Mutating a nanobody against methionine–tRNA ligase

The target is methionine–tRNA ligase: MERINYEDFKKVNLKIATIRSAINIDKSKNLIKLQIDLGTEERQILAGIKQYYKPEDLVGKQIVVVTNLKPATLMGEKSDGMLLAADIDGEPILLNLDKPVPPGTEVK

The starting nanobody, numbered sequentially rather than by an antibody scheme: EVQLVESGGGVVQPGGSLRLSCAASGFTFDDYFMSWVRQAPGKGPEWVSSINDIGDSTYYADSVKGRFTISRDNSKNTLYLQMNSLRPEDTALYYCARESKLHPGIIDKSSQGTLVTVSS

Modelled complex:
Amino acid sequence: MERINYEDFKKVNLKIATIRSAINIDKSKNLIKLQIDLGTEERQILAGIKQYYKPEDLVGKQIVVVTNLKPATLMGEKSDGMLLAADIDGEPILLNLDKPVPPGTEVK
Amino acid sequence: EVQLVESGGGVVQPGGSLRLSCAASGFTFDDYFMSWVRQAPGKGPEWVSSINDIGDSTYYADSVKGRFTISRDNSKNTLYLQMNSLRPEDTALYYCARESKLHPGIIDKSSQGTLVTVSS
């Protein structure tokens, strides 16, 4: 297992976002389009969680997001961030908070 | 074990054609977007083409549009790249790549590569 310096970890900006809307992407087995609230801004991200989460169950949920990745374009849609999930054999399990926090709260 | 094994590389004259294949095993192939990436001698990797998980949306770098066609056969766990009207600047090591299921656009596994040489 390769070890990293703390300075490398600090390069990754992690924040809590609140999901404001979620829409399945019909052309994909796996992609959901999310509008997320980061407090001072809102963004769109795409995530491959469609097979495991319904859009109506996602709205209002708080997620951990990497906010400083270069944006990607997927199937004509912009994805400007990356949510984090536990991965069990390709099944994503979203991370949960034990208490609600303001959108945009830093994760360390 | 996730494996991607490509074939179909070789030497071809300018204006010629080649078809690359990439056999996938060790994962559920039709859950993933797939891509082709190439690396010319002495240069960094260059994205060539991507295809979505069900195979009905395709994307190409400007340098290959109209000449290359990406496709997949999910029943055979195989990705393809049809390369037509080849030019000397297409000479490169070509790899197939699996994009992250959770975050397409990010490559999480690549093959070893197959050499394509376009020269007279």
């Amino acid at each position: 297992m390769e070890r990293i310096n703390y300075e490398d970890f600090k390069k990754v900006n992690l924040k809590i976002a609140t999901i404001r809307s979620a829409i399945n992407i019909d052309k994909s087995k796996n992609l959901i389009k999310l509008q997320i609230d980061l407090g001072t801004e809102e963004r769109q991200i795409l995530a491959g969680i469609k097979q495991y989460y319904k859009p109506e169950d996602l709205v209002g949920k708080q997620i951990v997001v990497v906010t400083n990745l270069k944006p990607a374009t997927l199937m004509g849609e912009k994805s400007d961030g990356m949510l984090l999930a536990a991965d069990i054999d390709g099944e994503p399990i979203l991370l949960n908070l034990d208490k609600p926090v303001p959108p945009g709260t830093e994760v360390k | 074990e996730v494996q991607l094994v490509e074939s179909g590389g070789g030497v071809v004259q300018p204006g010629g054609s080649l078809r690359l294949s990439c056999a996938a095993s060790g994962f559920t192939f039709d859950d993933y977007f797939m891509s082709w990436v190439r690396q010319a001698p002495g240069k960094g990797p260059e994205w060539v083409s991507s295809i979505n998980d069900i195979g009905d949306s395709t994307y190409y770098a400007d340098s290959v549009k109209g000449r290359f066609t990406i496709s997949r056969d999910n029943s055979k766990n195989t990705l393809y790249l049809q390369m037509n009207s080849l030019r000397p600047e297409d000479t490169a090591l070509y790899y197939c790549a699996r994009e992250s299921k959770l975050h397409p656009g990010i490559i999480d596994k690549s093959s070893q590569g197959t050499l394509v040489t376009v020269s007279s």

Every structure and binding outcome here is a computational estimate, and none has been measured.

Is the K101Y, I106N variant predicted to bind better than the starting nanobody, worse, or the same?

Result: About the same. Binder K101 rests against target N30 and hydrogen-bonds to the backbone of G90. Tyrosine instead lies against target G48 and P92 and makes a backbone hydrogen bond with G48, while binder L102 and H103 lose their backbone-directed bonds. Position 106 only grazes the target either way. Gains and losses seem to cancel, and the starting sequence remains the working design.

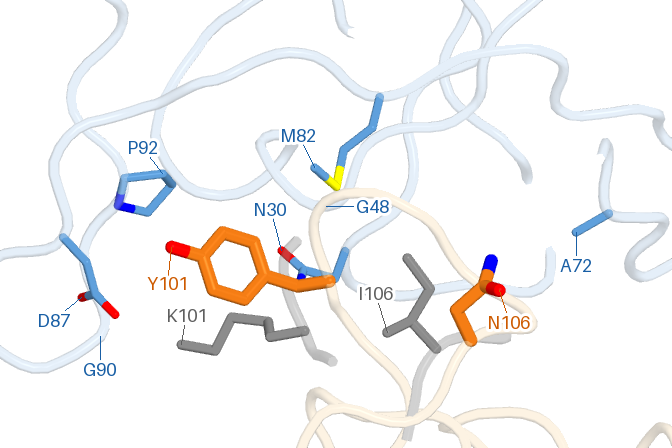
K101Y and I106N near target G48, A72 and P92, with old side chains gray, new ones orange and target residues blue. Each close-up shows one of several predicted models, with close polar atoms joined by dashes; the text goes by what most predictions agree on, which may be fewer bonds.

How do F33Y and K101T alter the modelled interaction?

Result: It is diminished. Binder F33 sits against target L31 and M75, a greasy spot that may not suit tyrosine's hydroxyl, and threonine has less reach than K101. The variant cannot be placed reliably on the target, so either mutation could be responsible.

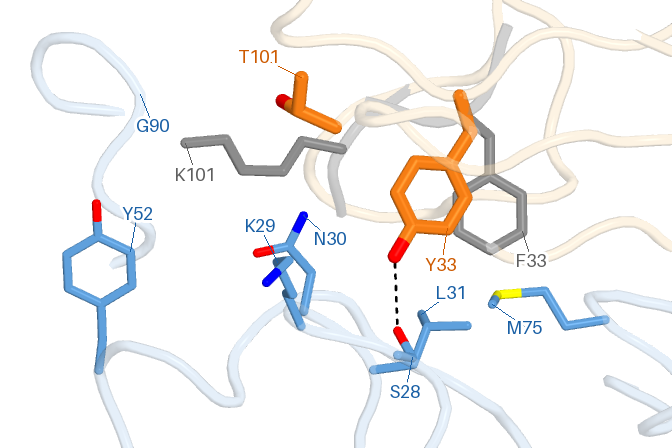
F33Y and K101T with target N30, L31, M75 and G90.

Is the I54L, K101Y, H103F variant expected to bind worse?

Result: Yes, far worse. Binder I54 leans on target K27 and K29, while binder H103 touches M82 and L83 and hydrogen-bonds to the L83 backbone. Phenylalanine's side chain cannot make that bond, but without a trustworthy structure the cause stays open.

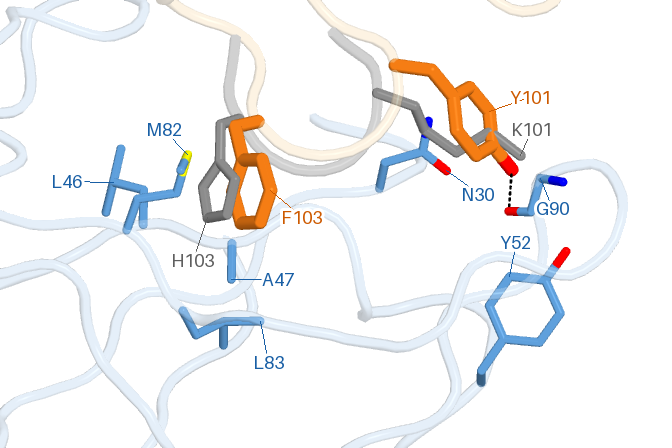
K101Y and H103F with target N30, M82, L83 and G90.

What is the predicted verdict on I54L, S100F and K101Y?

Result: Neutral. Binder L54 keeps the contacts with target K27 and K29 and adds S28. F100 reaches target M82, where serine had no steady partner, and Y101 again trades target N30 and G90 for G48 and P92. The added contacts bring no clear gain, so the working design stays.

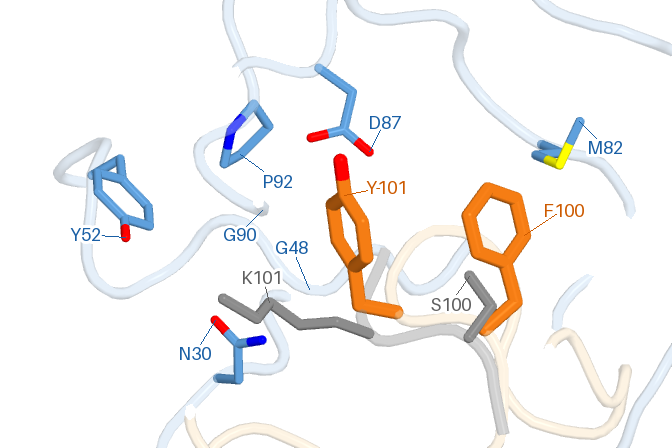
K101Y and S100F with target G48, M82 and P92.

Could S57V, K101Y and H103F give the binder a tighter predicted hold?

Result: No, a far looser one. Binder S57 only brushes target K27 and M75, and the variant has no dependable placement. Both large drops so far pair K101Y with H103F, hinting that the two rings are hard to accommodate together in the starting sequence.

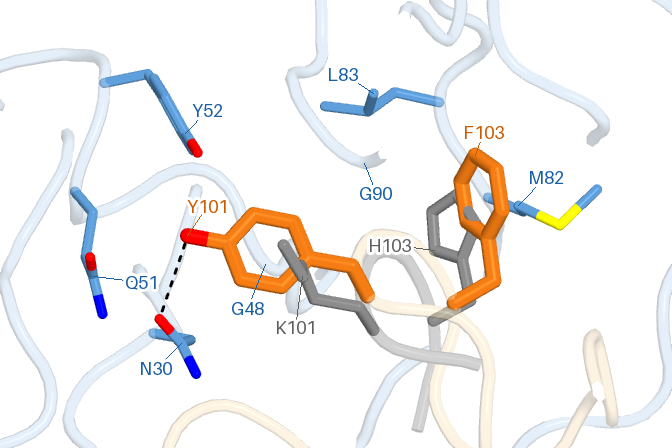
K101Y and H103F with target G48, M82, L83 and G90.

Is K101N with L102S computed to be better, worse or the same?

Result: Far worse. Binder L102 lies against target L83 and shares a backbone hydrogen bond with G48. Serine could keep that bond in principle, but offers little nonpolar surface, and asparagine shortens position 101. Lost packing is plausible, though the variant's binding position is uncertain.

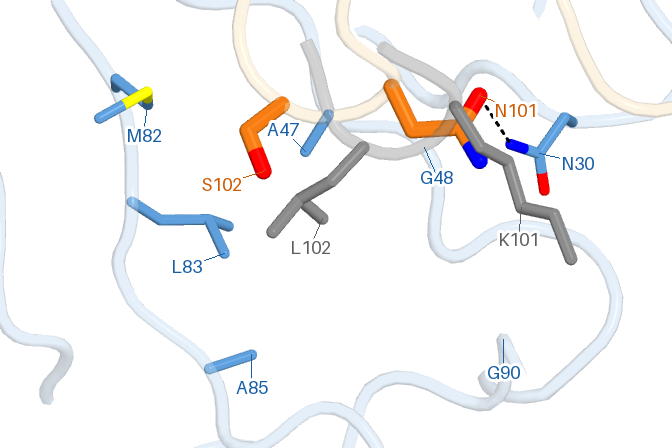
L102S and K101N with target N30, G48, L83 and G90.

What do N52L and H103F do to the predicted interaction?

Result: It is greatly enhanced. Binder N52 hydrogen-bonds to the target K27 backbone and touches M75; leucine gives up the bond and nestles against both residues. F103 leaves target L83, keeps M82 and adds L69, A72, S79 and G81. Nearby, binder F33 shifts from target M75 to S28 and L74, and binder D53 gains a bond to the N30 backbone, while K101 loses its contact with target N30 and L102 its bond to G48.

Broader nonpolar packing appears to outweigh the lost hydrogen bonds. Neither mutation earns the credit alone, and the earlier H103F variants suggest that its company matters. Both are carried into the working design.

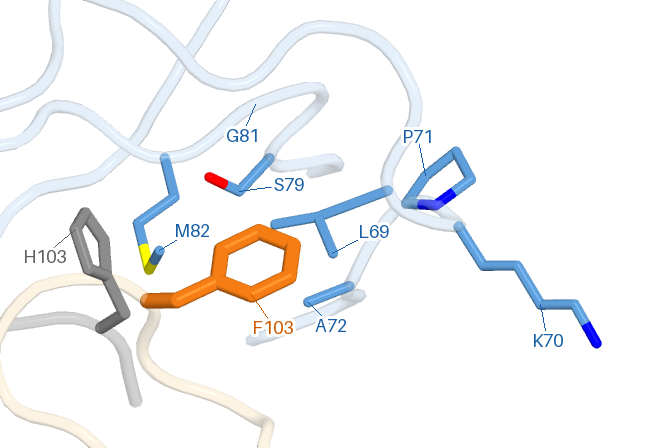
H103F with target L69, A72, S79, G81 and M82.

Are D30S, F33Y and I106R going to weaken predicted binding?

Result: Yes, by a lot. Serine removes the charge behind binder D30's salt bridge to target K29. Tyrosine adds a hydroxyl to a ring that meets target S28, L31 and L74, and arginine puts a charge where I106 touches target A72. Any of these could hurt, and no reliable structure separates them.

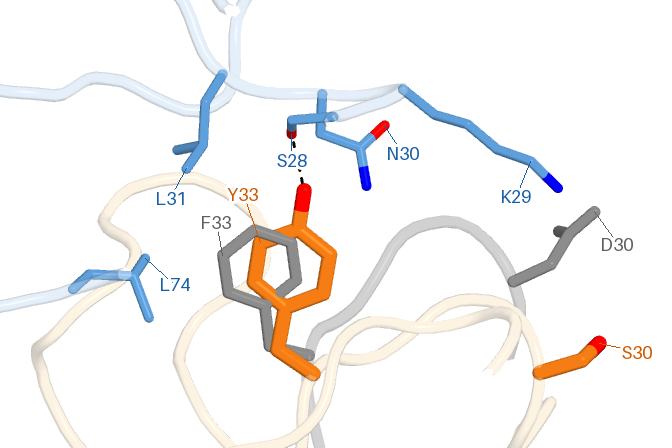
F33Y and D30S with target S28, K29, L31 and L74.

What is the computed verdict on S57R and L102V?

Result: Strongly detrimental. Binder L102 now touches target M82 and P92, which the shorter valine may struggle to reach. Binder S57 skims target K27, so arginine could bring like charges together. Both ideas are inferences, as the variant finds no convincing fit.

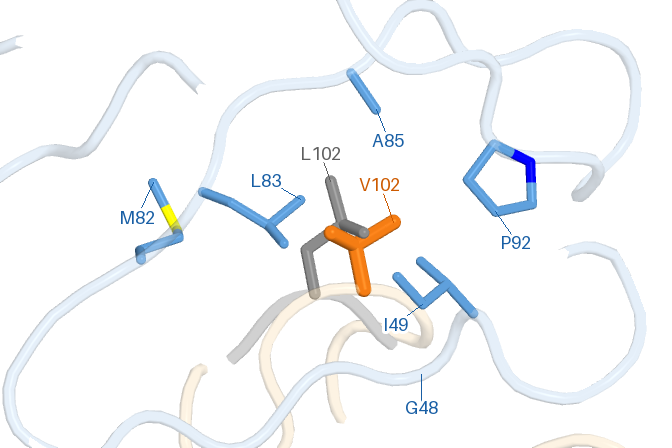
L102V with target M82, L83 and P92.

Could F33Y and F103H tighten the modelled hold?

Result: No, it is far looser, with no well-defined complex. Histidine returns a more polar ring to the patch around target L69, A72 and M82. F33Y, beside target L31 and L74, has now appeared in three losing variants, though never alone.

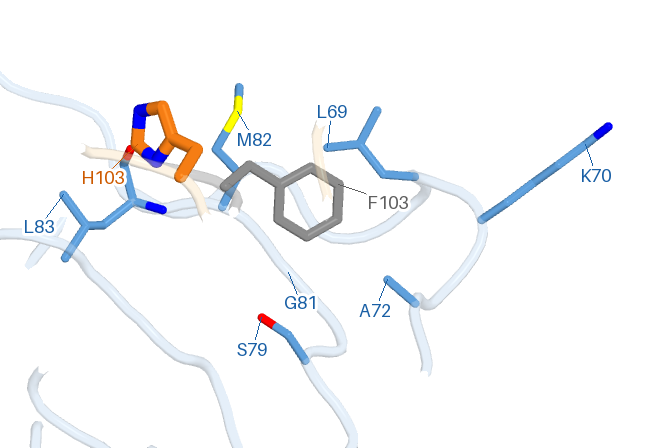
F103H with target L69, A72, S79 and M82.

Is the D53R, K101E, G105A variant predicted to be better than the working design, worse, or the same?

Result: Far worse. Binder D53 hydrogen-bonds to target S28, K29 and N30, a network that a long, positive arginine would probably disrupt. K101E reverses a charge beside target G48, G90 and P92, and G105A may stiffen the binder loop near target A72. The variant's own contacts cannot be assigned with confidence.

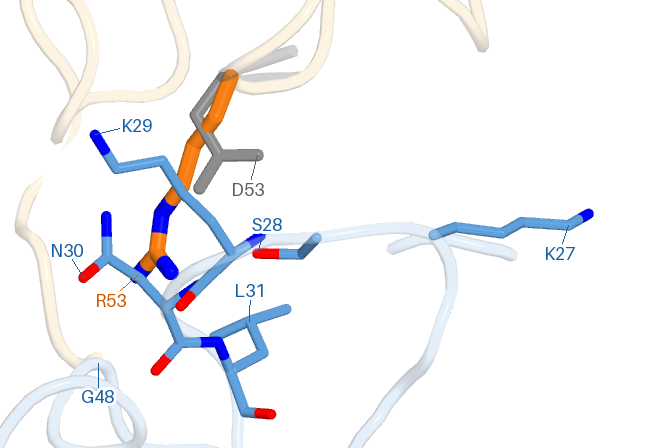
D53R, laid onto the working design's pose, with target S28, K29 and N30.

How do D30Y, Y59N and L102V change the computed interaction?

Result: It is greatly diminished. The mutations remove the acid that pairs with target K29, the ring that covers target M75 and some of the reach toward M82 and P92. No credible arrangement emerges to show which loss matters most.

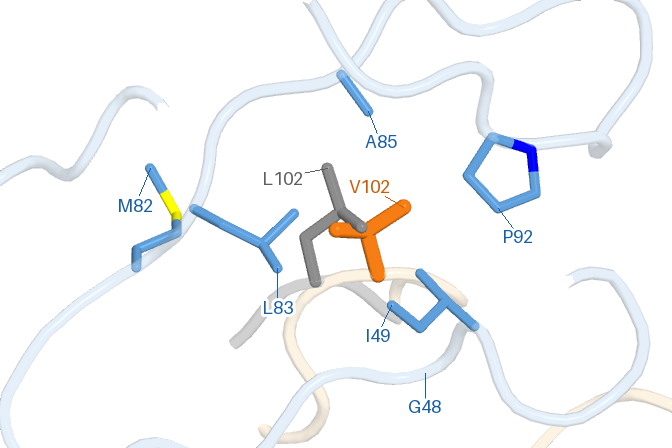
L102V with target G48, M82 and P92.

Is the S100F, K101Y, I106N variant expected to bind worse?

Result: No, better. Binder F100 meets target M82, which serine did not steadily touch. Y101 keeps the backbone bond with target G48 and the contact with P92, trades a hydrogen bond to G90 for one to D87, and lies against both. N106 loosens the contact with target A72, binder L102 picks up L83, and binder D53 loses one bond to N30.

The rings plausibly extend the interface, with tyrosine's hydroxyl suiting the acidic D87. Yet each of these mutations appeared in a neutral variant earlier, so the benefit may depend on their combination or on binder L52 and F103. All three join the working design.

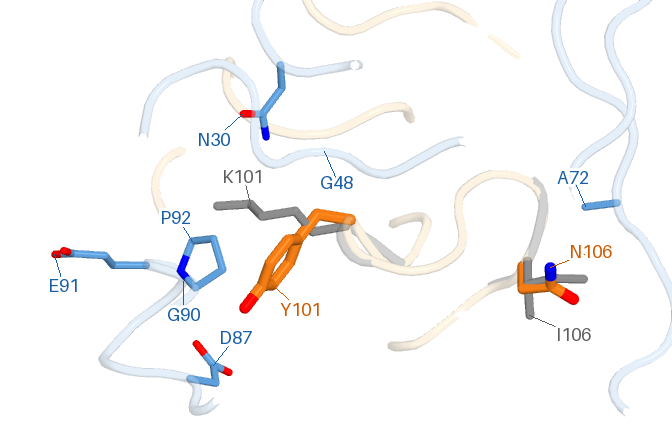
K101Y and I106N with target G48, A72, D87 and P92.

What is the predicted verdict on D30Y, F103E and P104E?

Result: Strongly detrimental. Binder F103 occupies the patch around target L69 and M82, and binder P104 rests on L31 and L74. Burying glutamates on these oily surfaces is probably costly, and D30Y forfeits the salt bridge to target K29. The variant's structure is too uncertain to confirm this.

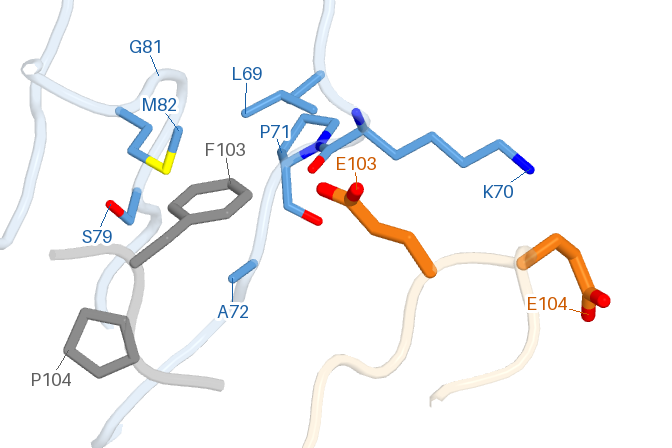
F103E and P104E, laid onto the working design's pose, with target L69, A72 and M82.

Could L52K and I54Q give a tighter hold in the model?

Result: No, a far looser one. Binder L52 and I54 both press against target K27. Lysine at 52 keeps only target M75, and glutamine at 54 merely skims K27 and K29. Binder F33 also loses target S28, although P104 gains L46. Nonpolar side chains seem to suit K27, perhaps because of its long hydrocarbon stem.

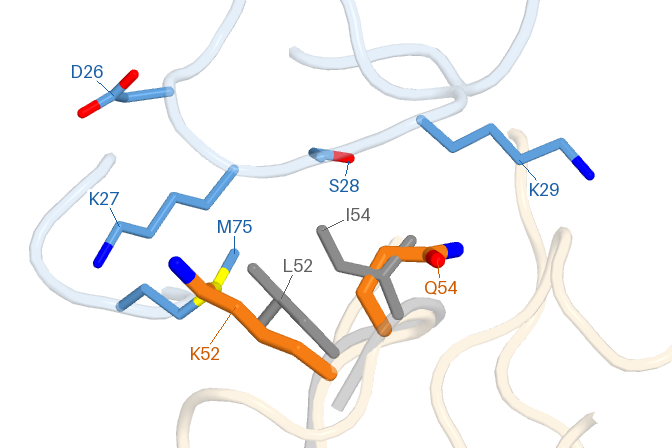
L52K and I54Q with target K27, K29 and M75.

Is the L52T, Y101K, N106L variant computed to bind better, worse or the same?

Result: Worse. The smaller T52 keeps target M75 but lets go of K27. Binder K101 hydrogen-bonds to target G48, G90 and Y52, yet lacks tyrosine's contacts with D87 and P92, and L106 hardly reaches target L69 and M82. Small shifts elsewhere, including binder D56 meeting target K27, apparently do not make up for the lost packing.

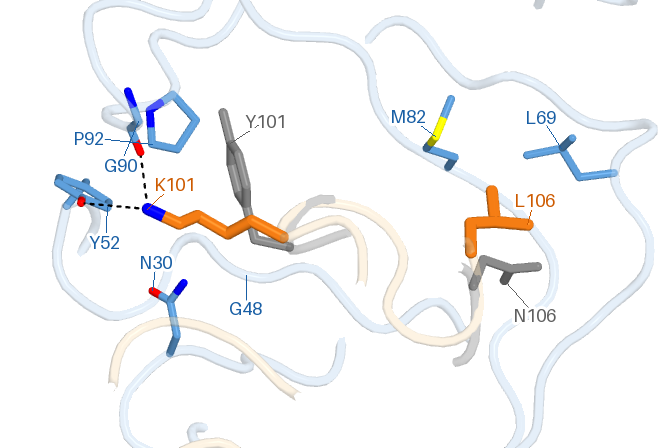
Y101K and N106L with target G48, Y52, M82, G90 and P92.

The best design overall carries N52L, S100F, K101Y, H103F and I106N: EVQLVESGGGVVQPGGSLRLSCAASGFTFDDYFMSWVRQAPGKGPEWVSSILDIGDSTYYADSVKGRFTISRDNSKNTLYLQMNSLRPEDTALYYCAREFYLFPGNIDKSSQGTLVTVSS

It is predicted to bind far better than the starting nanobody, with moderate confidence in the modelled interface.

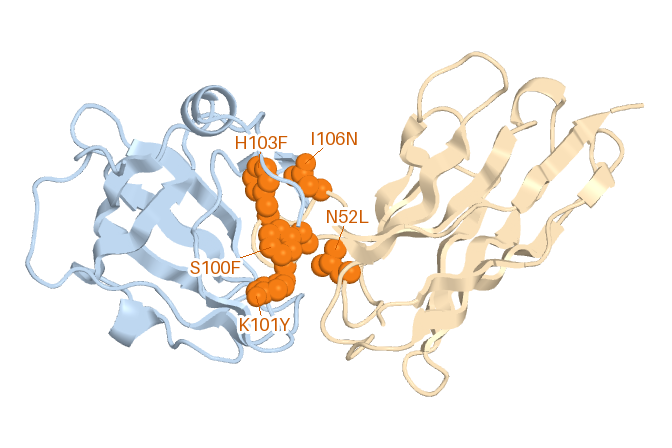
The whole final complex, with the target pale blue, the binder pale orange and the side chains that differ from the start as orange spheres.

So what does this target want from a binder? Along the target's K27 to N30 loop, the predictions favor short acidic side chains: binder D30 and D31 form salt bridges with K29, and D53 supplies hydrogen bonds. Beside them, they favor hydrophobic packing, with binder L52 and I54 on target K27, L52 and Y59 on M75, and F33 and P104 on L31 and L74.

In the binder's long loop, the favored set is F100 on target M82, Y101 at G48, D87 and P92, L102 on L83, and F103 among L69, A72, S79, G81 and M82. Position 106 makes little contact and accepts asparagine.

The predictions disfavor variants that remove the binder's acids at 30 or 53, add a hydroxyl at 33, shrink 102, or put charges at 52, 103 or 104. All of these mutations come in combinations, so they are cautions rather than single-residue rules, and a mutation that disappoints in one background can belong to an improvement in another.